# Mutating an antibody Fv against the repressor PagR

The surface this antibody covers on PagR, a transcriptional repressor from Bacteroidota, is mostly helical. It combines a nonpolar patch of leucine and cysteine with charged side chains and a glutamine-bearing loop. All structures and binding outcomes here come from computation, not from experiment.

Target sequence: MKEFSHMEDAAYMLKAIAHNTRLCIISLLAKNDELNVTEISEKLQCEQSLLSHHLTNMRARGVLNCRKEGKNCFYSLKNKKITKILDCIVQSCQSDE

Starting Fv: VH: DVQLQQSGAELVRPGASVKLSCKASGYNILLSKVHWVKQTPVHGLEWIGAILPLLENVAYSQKFKGKATKTADKSSSTAYMELRSLTSEDSAVYYCTIEKLTQGPFAYWGQGTLVTVSS VL: DIVMTQSPKSMSMSVGERVTLSCKASENVKNNLSWYQQKPEQSPKLLIYGASNRYTGVPDRFTGSGSATDFTLTLSSVQAEDLADYYCGQTRRIPVTFGAGTKLELK

The predicted pose of the binder on its target:
Amino acid sequence: MKEFSHMEDAAYMLKAIAHNTRLCIISLLAKNDELNVTEISEKLQCEQSLLSHHLTNMRARGVLNCRKEGKNCFYSLKNKKITKILDCIVQSCQSDE
Amino acid sequence: DVQLQQSGAELVRPGASVKLSCKASGYNILLSKVHWVKQTPVHGLEWIGAILPLLENVAYSQKFKGKATKTADKSSSTAYMELRSLTSEDSAVYYCTIEKLTQGPFAYWGQGTLVTVSS
Amino acid sequence: DIVMTQSPKSMSMSVGERVTLSCKASENVKNNLSWYQQKPEQSPKLLIYGASNRYTGVPDRFTGSGSATDFTLTLSSVQAEDLADYYCGQTRRIPVTFGAGTKLELK
Repeated sequence: MKEFSHMEDAAYMLKAIAHNTRLCIISLLAKNDELNVTEISEKLQCEQSLLSHHLTNMRARGVLNCRKEGKNCFYSLKNKKITKILDCIVQSCQSDE
Repeated sequence: DVQLQQSGAELVRPGASVKLSCKASGYNILLSKVHWVKQTPVHGLEWIGAILPLLENVAYSQKFKGKATKTADKSSSTAYMELRSLTSEDSAVYYCTIEKLTQGPFAYWGQGTLVTVSS
Repeated sequence: DIVMTQSPKSMSMSVGERVTLSCKASENVKNNLSWYQQKPEQSPKLLIYGASNRYTGVPDRFTGSGSATDFTLTLSSVQAEDLADYYCGQTRRIPVTFGAGTKLELK
């Protein structure tokens, strides 16, 4: 656990997910317990090299876990409560209408 | 909950282009893929491609590369597909359907747009 | 491309009969298989997703089964409103592909 104040911990986590690709990754992993890079790449229609960069960074920042099975790394959300944050943000964008 | 309203029927001449629209209401399409499917009596249901509006990532069936171009307007939750260089083989009903990243199945379909290409 | 093969092409039924429709994939699609119903002049409607999960509002007489390459849709007792075209579709790999459909008709 990082030794930040509550506010600094919140800022760190928000910075870790503030990217369109990362929001899509979180959305996929909210629905699916675990996915490897090939599965995420196909769902998001993006290159695996770019995706691997995001996944590695998100894992390093404590957003994702990786479970190794042979050569495959299966990613999952470390704390599923992050999906509630995403839901709130998306609803706020729609509720203005 | 999610409703997809497609643009109206098109009667066009060979060689022309047409731009079809698909507006989602009751849902923000940012975390969704919008798919397009062609239907004819001869070939049945054929996937044309998809766009992920948040990332602006597109995918096309190889058969439809060069024929179809997909765009989206994120602020209006509207996806577009332009079909170019139309021939009689492009006469079909065109559907849009949504794949939510958080849910997965093609549960929501537009009503379809009939495109008729006649000389 | 993954080829989806449906059989039979058409089937004539009486109300109350048990119906089994087949869908075979040319490659392993795991459970990424859906079944759709389409009535004349209507859009496809999702019946089954994930090979065996009924979508909301779908009657329990519809049952999806199978995995990998062999899938079935079973109607335990056909009703008049079930007369339609039925399609399977896989979303395991791009391009998304559909079967040619099975037409269910009344005798």

Antibody residues are marked HC (heavy chain) or LC (light chain), and numbering runs sequentially along each chain. In the starting model, HC L31, L52, L54, L55 and L101 cover the region around target C24 and L44. HC K33 and N57 hydrogen-bond to target Q45, while HC E99 and LC R92 form salt bridges with target K43 and E39, respectively. Each variant is compared with its parent, the best design so far.

## HC L31F and LC R92H

With HC L31F and LC R92H, predicted binding is about unchanged. In CDR-H1, leucine rests against target C24 and L86, whereas phenylalanine meets V90. In CDR-L3, histidine gives up the salt bridge to target E39 and only grazes E42. Either both changes are tolerated or their effects cancel, and the starting design remains the parent.

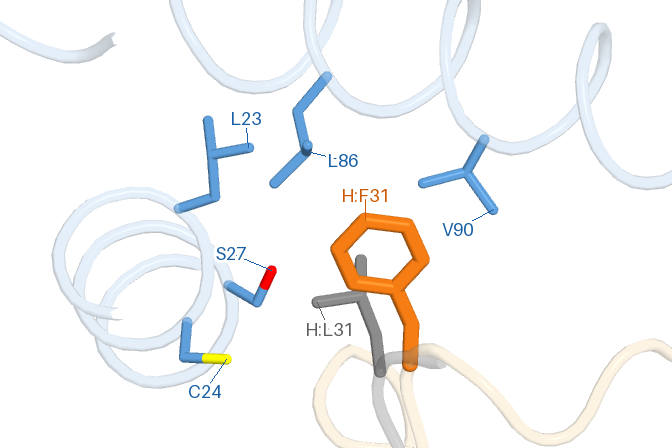
HC L31F near target L23, C24, S27, L86 and V90, with the old side chain gray, the new one orange and target residues blue. These views use one predicted model apiece and draw its polar contacts as dashes; only those that persist from model to model count as bonds in the text.

## HC N28M and L54F

The variant carrying HC N28M and L54F ranks about level with the parent. Methionine retains little of the asparagine's contact with target Q94. In CDR-H2, phenylalanine covers target N20 and C24 just as leucine does, so the ring seems to fit without adding anything. Neither mutation is kept.

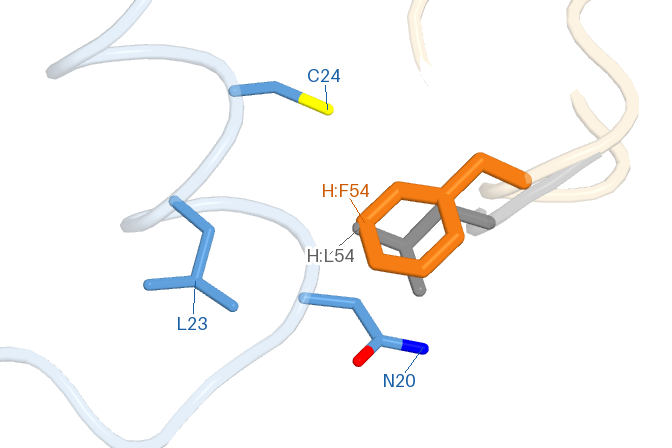
HC L54F with target N20, L23 and C24.

## HC L52W and T102G

Together, HC L52W and T102G are predicted to weaken binding. In the parent, HC L52 lies against target L44 and HC T102 against target S27, but the variant cannot be placed reliably. Tryptophan may be too bulky, or glycine may loosen CDR-H3. Both are discarded.

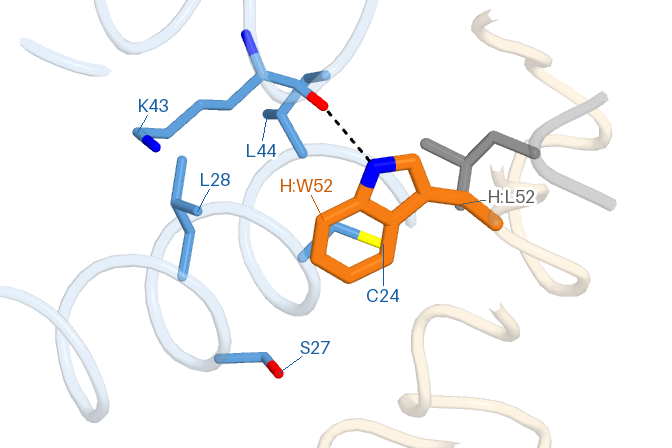
HC L52W among target C24, S27, L28, K43 and L44.

## HC L52N and T102S

HC L52N with T102S leaves predicted binding essentially unchanged. The Fv shifts: asparagine leaves target L44 and only brushes C24, and serine sits against target D87 instead of S27. HC E99 gains a salt bridge to target K31, while HC K33 loses its hydrogen bond to target Q45. These modestly sized polar residues appear tolerable, but the parent stays.

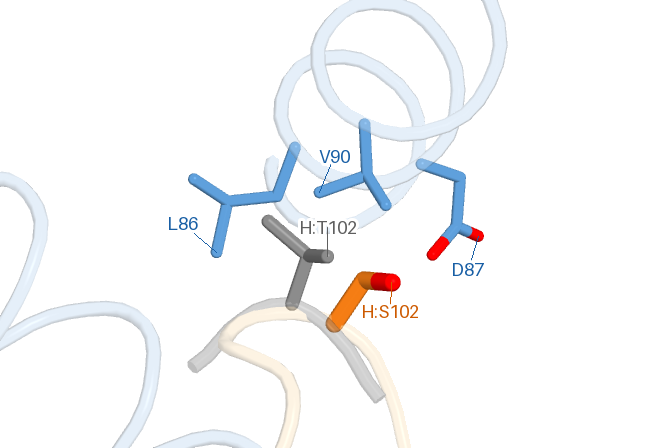
HC T102S with target L86, D87 and V90, the old binder laid onto the new pose.

## HC N57D and L101P

Combining HC N57D and L101P gives a predicted loss. Aspartate still touches target Q45 but lacks the asparagine's hydrogen bonds, including those to the backbone of target L44 and Q45. Its carboxylate cannot donate a hydrogen bond as an amide does, which may matter. As the Fv shifts, proline trades the leucine's contacts with target C24, L28 and L44 for L86, V90 and a backbone hydrogen bond to S27. Either mutation could be responsible, and neither is retained.

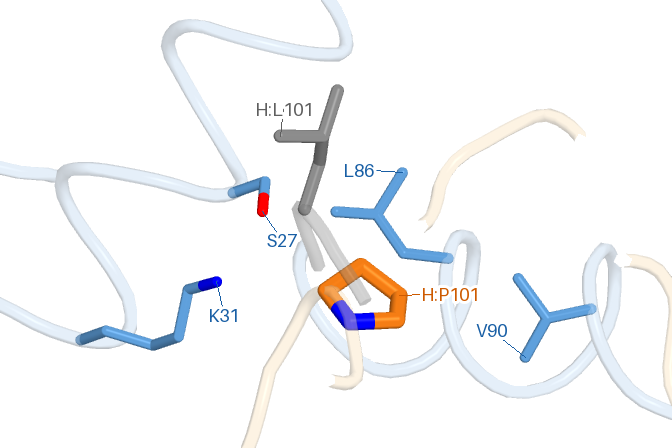
HC L101P with target S27, K31, L86 and V90, the old binder laid onto the new pose.

## HC L101Q and LC R93K

The pair HC L101Q and LC R93K ranks lower. No dependable pose emerges to compare with the parent, where the leucine contacts target C24, L28 and L44 and the arginine leans on target E42. Lysine preserves the charge, so a polar amide on a greasy patch is the likelier cause, though this is unproven. The parent stands.

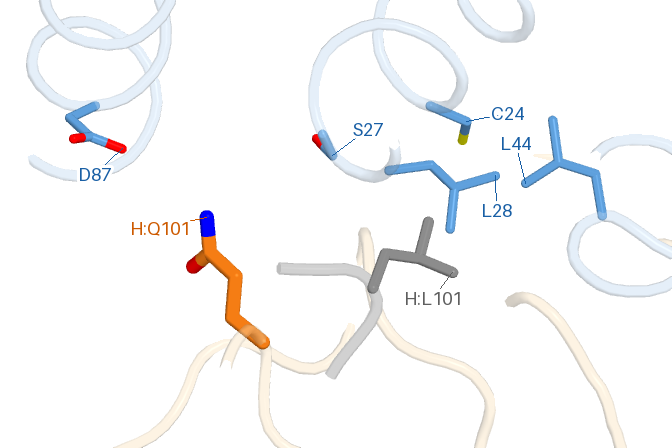
HC L101Q laid onto the parent's pose, with target C24, S27, L28, L44 and D87.

## HC L55P

HC L55P alone reduces predicted binding and is dropped. The leucine spans target N20, T21 and C24, while the proline variant has no well-defined placement. Proline has less reach and constrains the backbone, so it may both remove packing and distort CDR-H2.

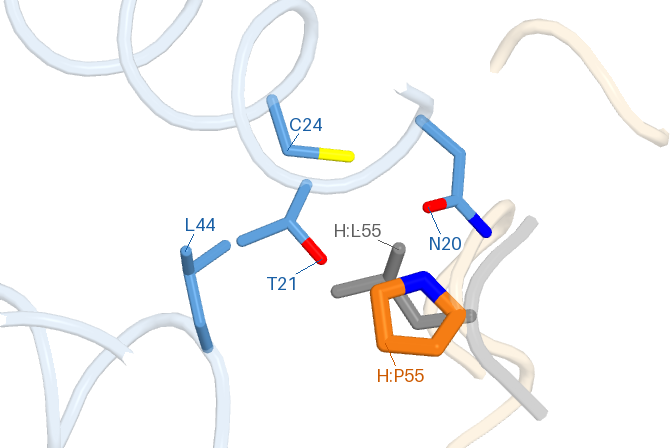
HC L55P beside target N20, T21, C24 and L44.

## HC L30I and G104Q

HC L30I and G104Q together are predicted to boost binding, and this variant becomes the parent. HC position 30 has no steady target contact before or after. The glycine just skims target K31, and its replacement makes no consistent contact.

The Fv does shift, however. HC Y27 and the backbone of HC N28 engage target Q94, and HC E99 pairs with target K31. HC L31 leaves target C24, and the hydrogen bond from HC K33 to target Q45 disappears. Altered loop shape is a plausible cause, but HC L52N with T102S produces a similar rearrangement without a gain, so contacts alone do not explain it.

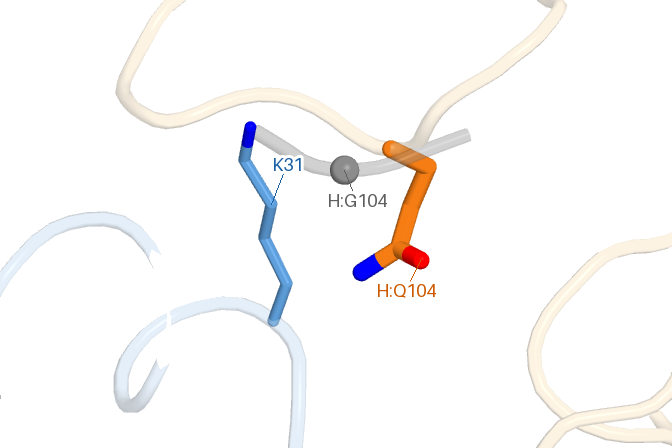
HC G104Q with target K31, the old binder laid onto the new pose.

## HC L31I and Q103E

Adding HC L31I and Q103E improves predicted binding. Isoleucine keeps the leucine's contact with target V90 and also reaches Q94. Glutamate preserves the glutamine's backbone hydrogen bond to target K31. A negative charge near that lysine could help, although no salt bridge from it appears. The credit cannot be divided here, and both are carried forward.

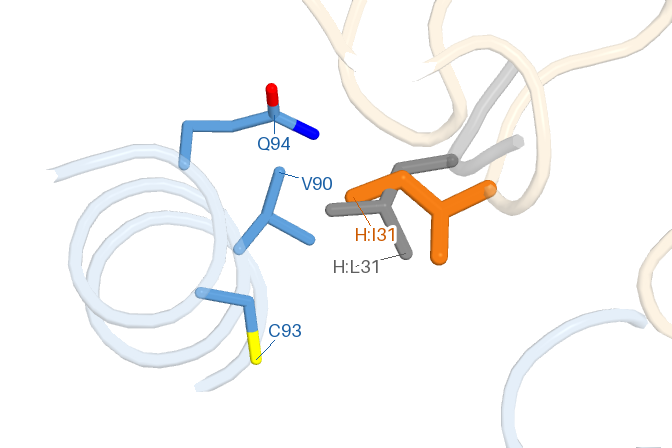
HC L31I against target V90, C93 and Q94.

## LC R92N

A large predicted loss follows LC R92N, which is rejected. Arginine makes a salt bridge to target E39 and a backbone hydrogen bond to K43, whereas asparagine scarcely reaches E42. HC E99 and K100 also lose their bonds to target K31, though HC K33 regains target Q45. The long, positive side chain may anchor the current pose. Histidine is tolerated alongside HC L31F in the starting design, so this dependence seems to vary with context.

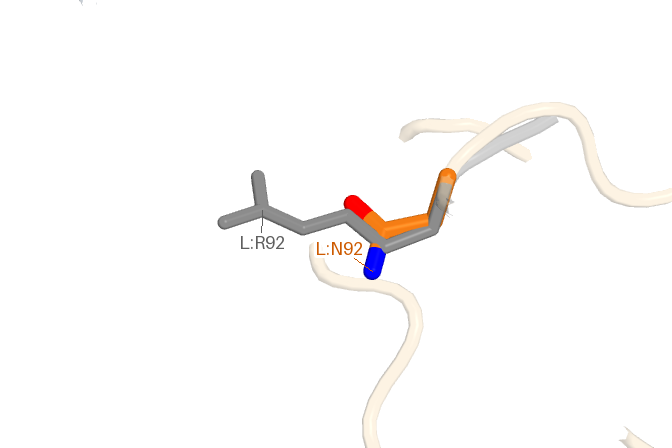
LC R92N, the old binder laid onto the new pose, with no target residue near enough to draw.

## HC L101R and LC N32D

HC L101R plus LC N32D is predicted to diminish binding sharply. In the parent, the leucine lies against target S27 and L86, its backbone bonding to S27 and K31, and LC N32 hydrogen-bonds to target N32. The variant yields no trustworthy pose. Arginine may be ill suited to a partly nonpolar site near a lysine, but the aspartate could also contribute. Both are set aside.

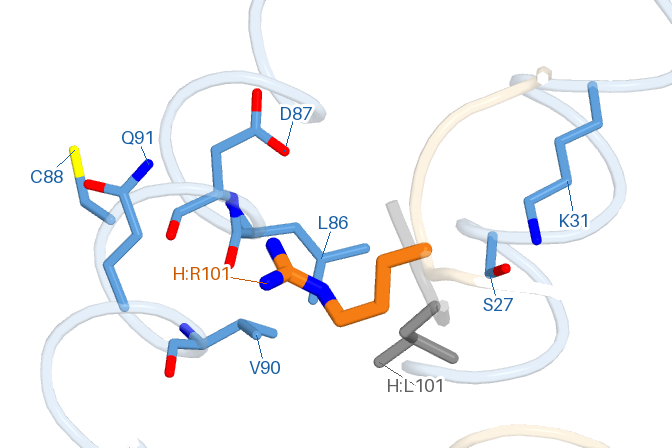
HC L101R laid onto the parent's pose, with target S27, K31, L86, D87, C88, V90 and Q91.

## HC Y27R

With HC Y27R, the design ranks lower. Both side chains touch target Q94, so the contacts offer no clear explanation. The aromatic ring may support CDR-H1 better than a flexible, charged chain does. Tyrosine stays.

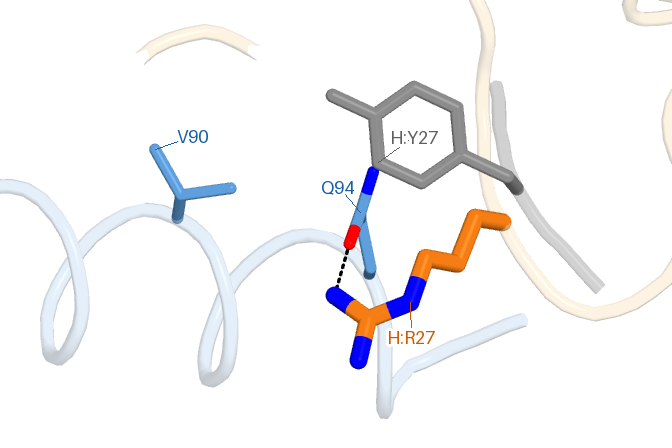
HC Y27R near target V90 and Q94.

## LC I94Y

LC I94Y is predicted to strengthen binding and joins the parent. Tyrosine retains the isoleucine's packing and backbone hydrogen bond with target E42, and extends to K43. Its broad ring probably suits the hydrocarbon stems of these charged residues, while its hydroxyl tolerates polar surroundings. Elsewhere, HC I31 gains target C93 and HC N28 loses its backbone bond to target Q94.

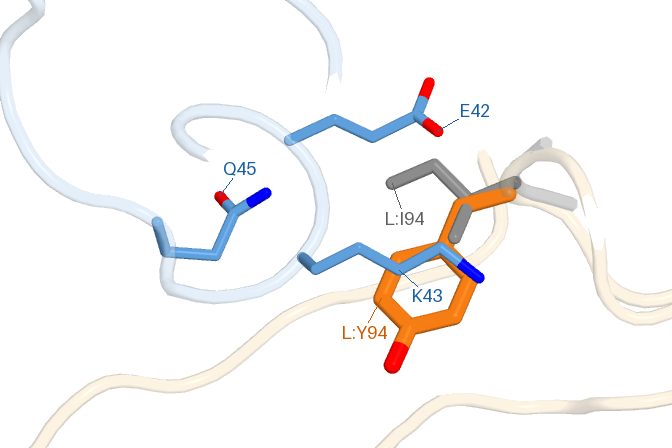
LC I94Y with target E42, K43 and Q45.

## HC P53L and T102N

The variant with HC P53L and T102N ranks far lower and is not kept. HC position 53 has no persistent target contact as either residue. Threonine rests on target L86 and D87, but in the shifted pose asparagine only grazes S27 and K31. HC I31 also loses target V90 and C93. Removing proline may reshape CDR-H2, although this pair cannot separate the causes.

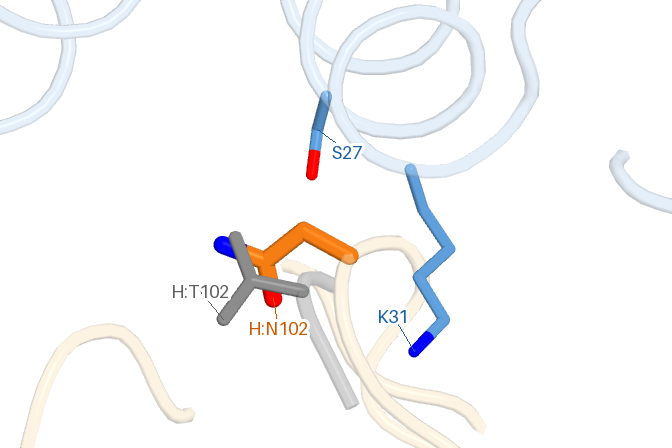
HC T102N with target S27 and K31, the old binder laid onto the new pose.

## HC V58I and T102N

Predicted binding holds steady with HC V58I and T102N, so the parent is retained. Isoleucine, like valine, hardly meets target Q45. This time asparagine keeps target L86, adds V90 and hydrogen-bonds to D87, while HC L52 loses target C24. Since HC T102N is tolerated here, HC P53L is the likelier source of the preceding loss.

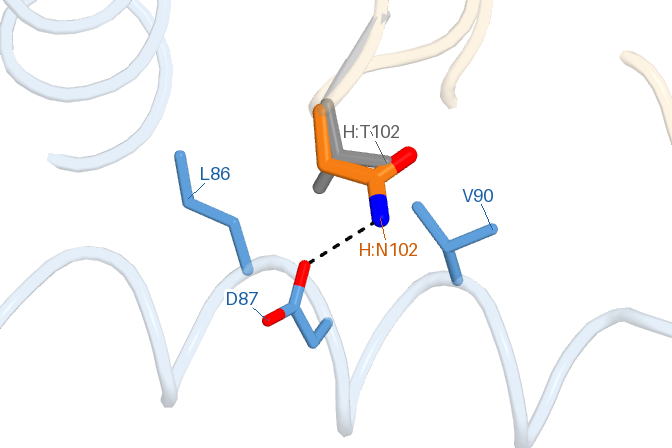
HC T102N beside target L86, D87 and V90.

## HC I31L

The reversion HC I31L makes no clear difference to predicted binding, and isoleucine stays. Leucine still covers target V90 and touches Q94 instead of C93. Either isomer seems adequate, hinting that HC Q103E contributes to the earlier paired gain.

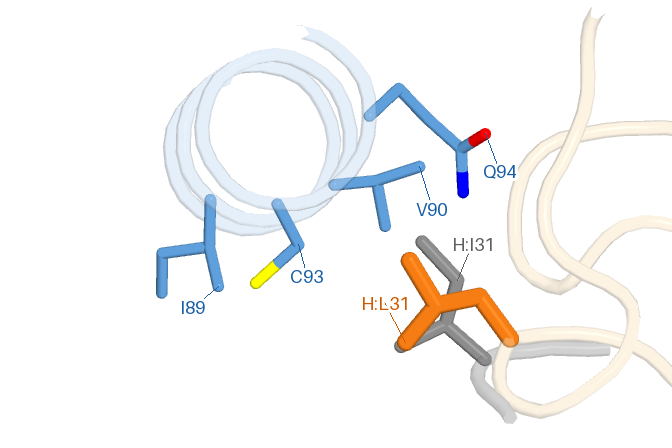
HC I31L with target I89, V90, C93 and Q94.

## HC I31L and L52N

HC I31L combined with L52N ranks about the same as the parent and is not adopted. The leucine keeps target V90 but not C93. Asparagine makes only faint contact with target C24, which HC L52 covers, and HC N57 loses its hydrogen bond to the target Q45 backbone. Again, HC position 52 appears not to need a nonpolar residue.

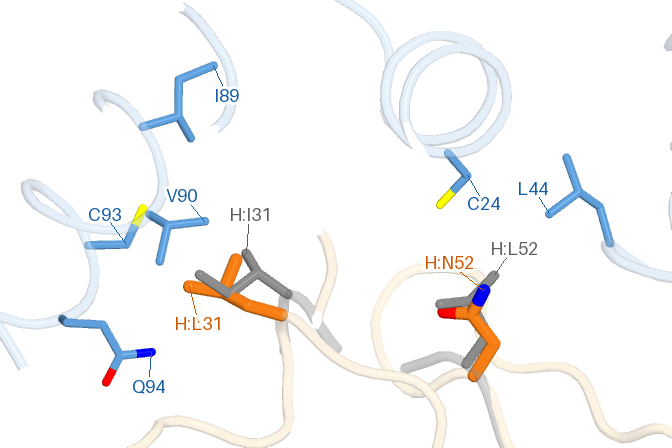
HC I31L and L52N with target C24, L44, I89, V90, C93 and Q94.

## What the predictions favor against PagR

The best design carries HC L30I, L31I, Q103E and G104Q, plus LC I94Y. It ranks far higher than the start in predicted binding, and its modelled interface is moderately confident.

Final Fv: VH: DVQLQQSGAELVRPGASVKLSCKASGYNIIISKVHWVKQTPVHGLEWIGAILPLLENVAYSQKFKGKATKTADKSSSTAYMELRSLTSEDSAVYYCTIEKLTEQPFAYWGQGTLVTVSS VL: DIVMTQSPKSMSMSVGERVTLSCKASENVKNNLSWYQQKPEQSPKLLIYGASNRYTGVPDRFTGSGSATDFTLTLSSVQAEDLADYYCGQTRRYPVTFGAGTKLELK

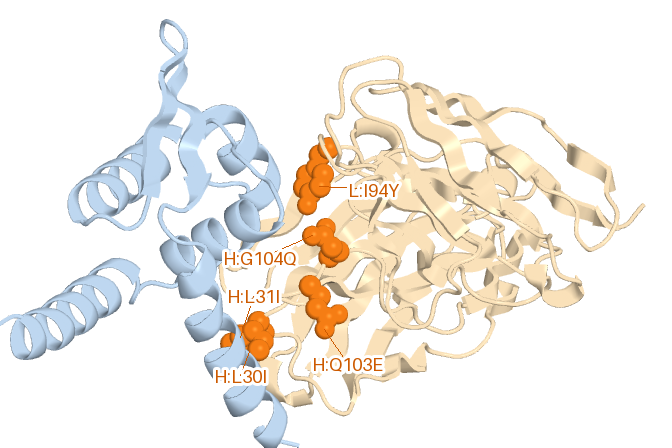
The final complex, with the target pale blue, the binder pale orange and side chains that differ from the start as orange spheres.

The predictions favor nonpolar coverage of the helices: leucine at HC 55 over target N20, T21 and C24, isoleucine or leucine at HC 31 against target V90, and tyrosine at HC 27 beside target Q94. Leucine at HC 101, against target S27, L86 and V90, also looks preferable, although every replacement comes with a second mutation.

Around that core, the models favor complementary polar chemistry. LC R92 and R93 pair with target E39 and E42, LC Y94 covers target E42 and K43, and HC N57 bonds to the target backbone at L44 and Q45. HC E99 and the CDR-H3 backbone hold target K31. HC 52 and 102 accept some modestly sized polar residues, and HC 54 appears to accept phenylalanine.

The clearest changes to avoid are proline at HC 55, arginine at HC 27 and asparagine at LC 92. Paired mutations also argue, less directly, against tryptophan at HC 52, removing HC P53, and placing proline, glutamine or arginine at HC 101.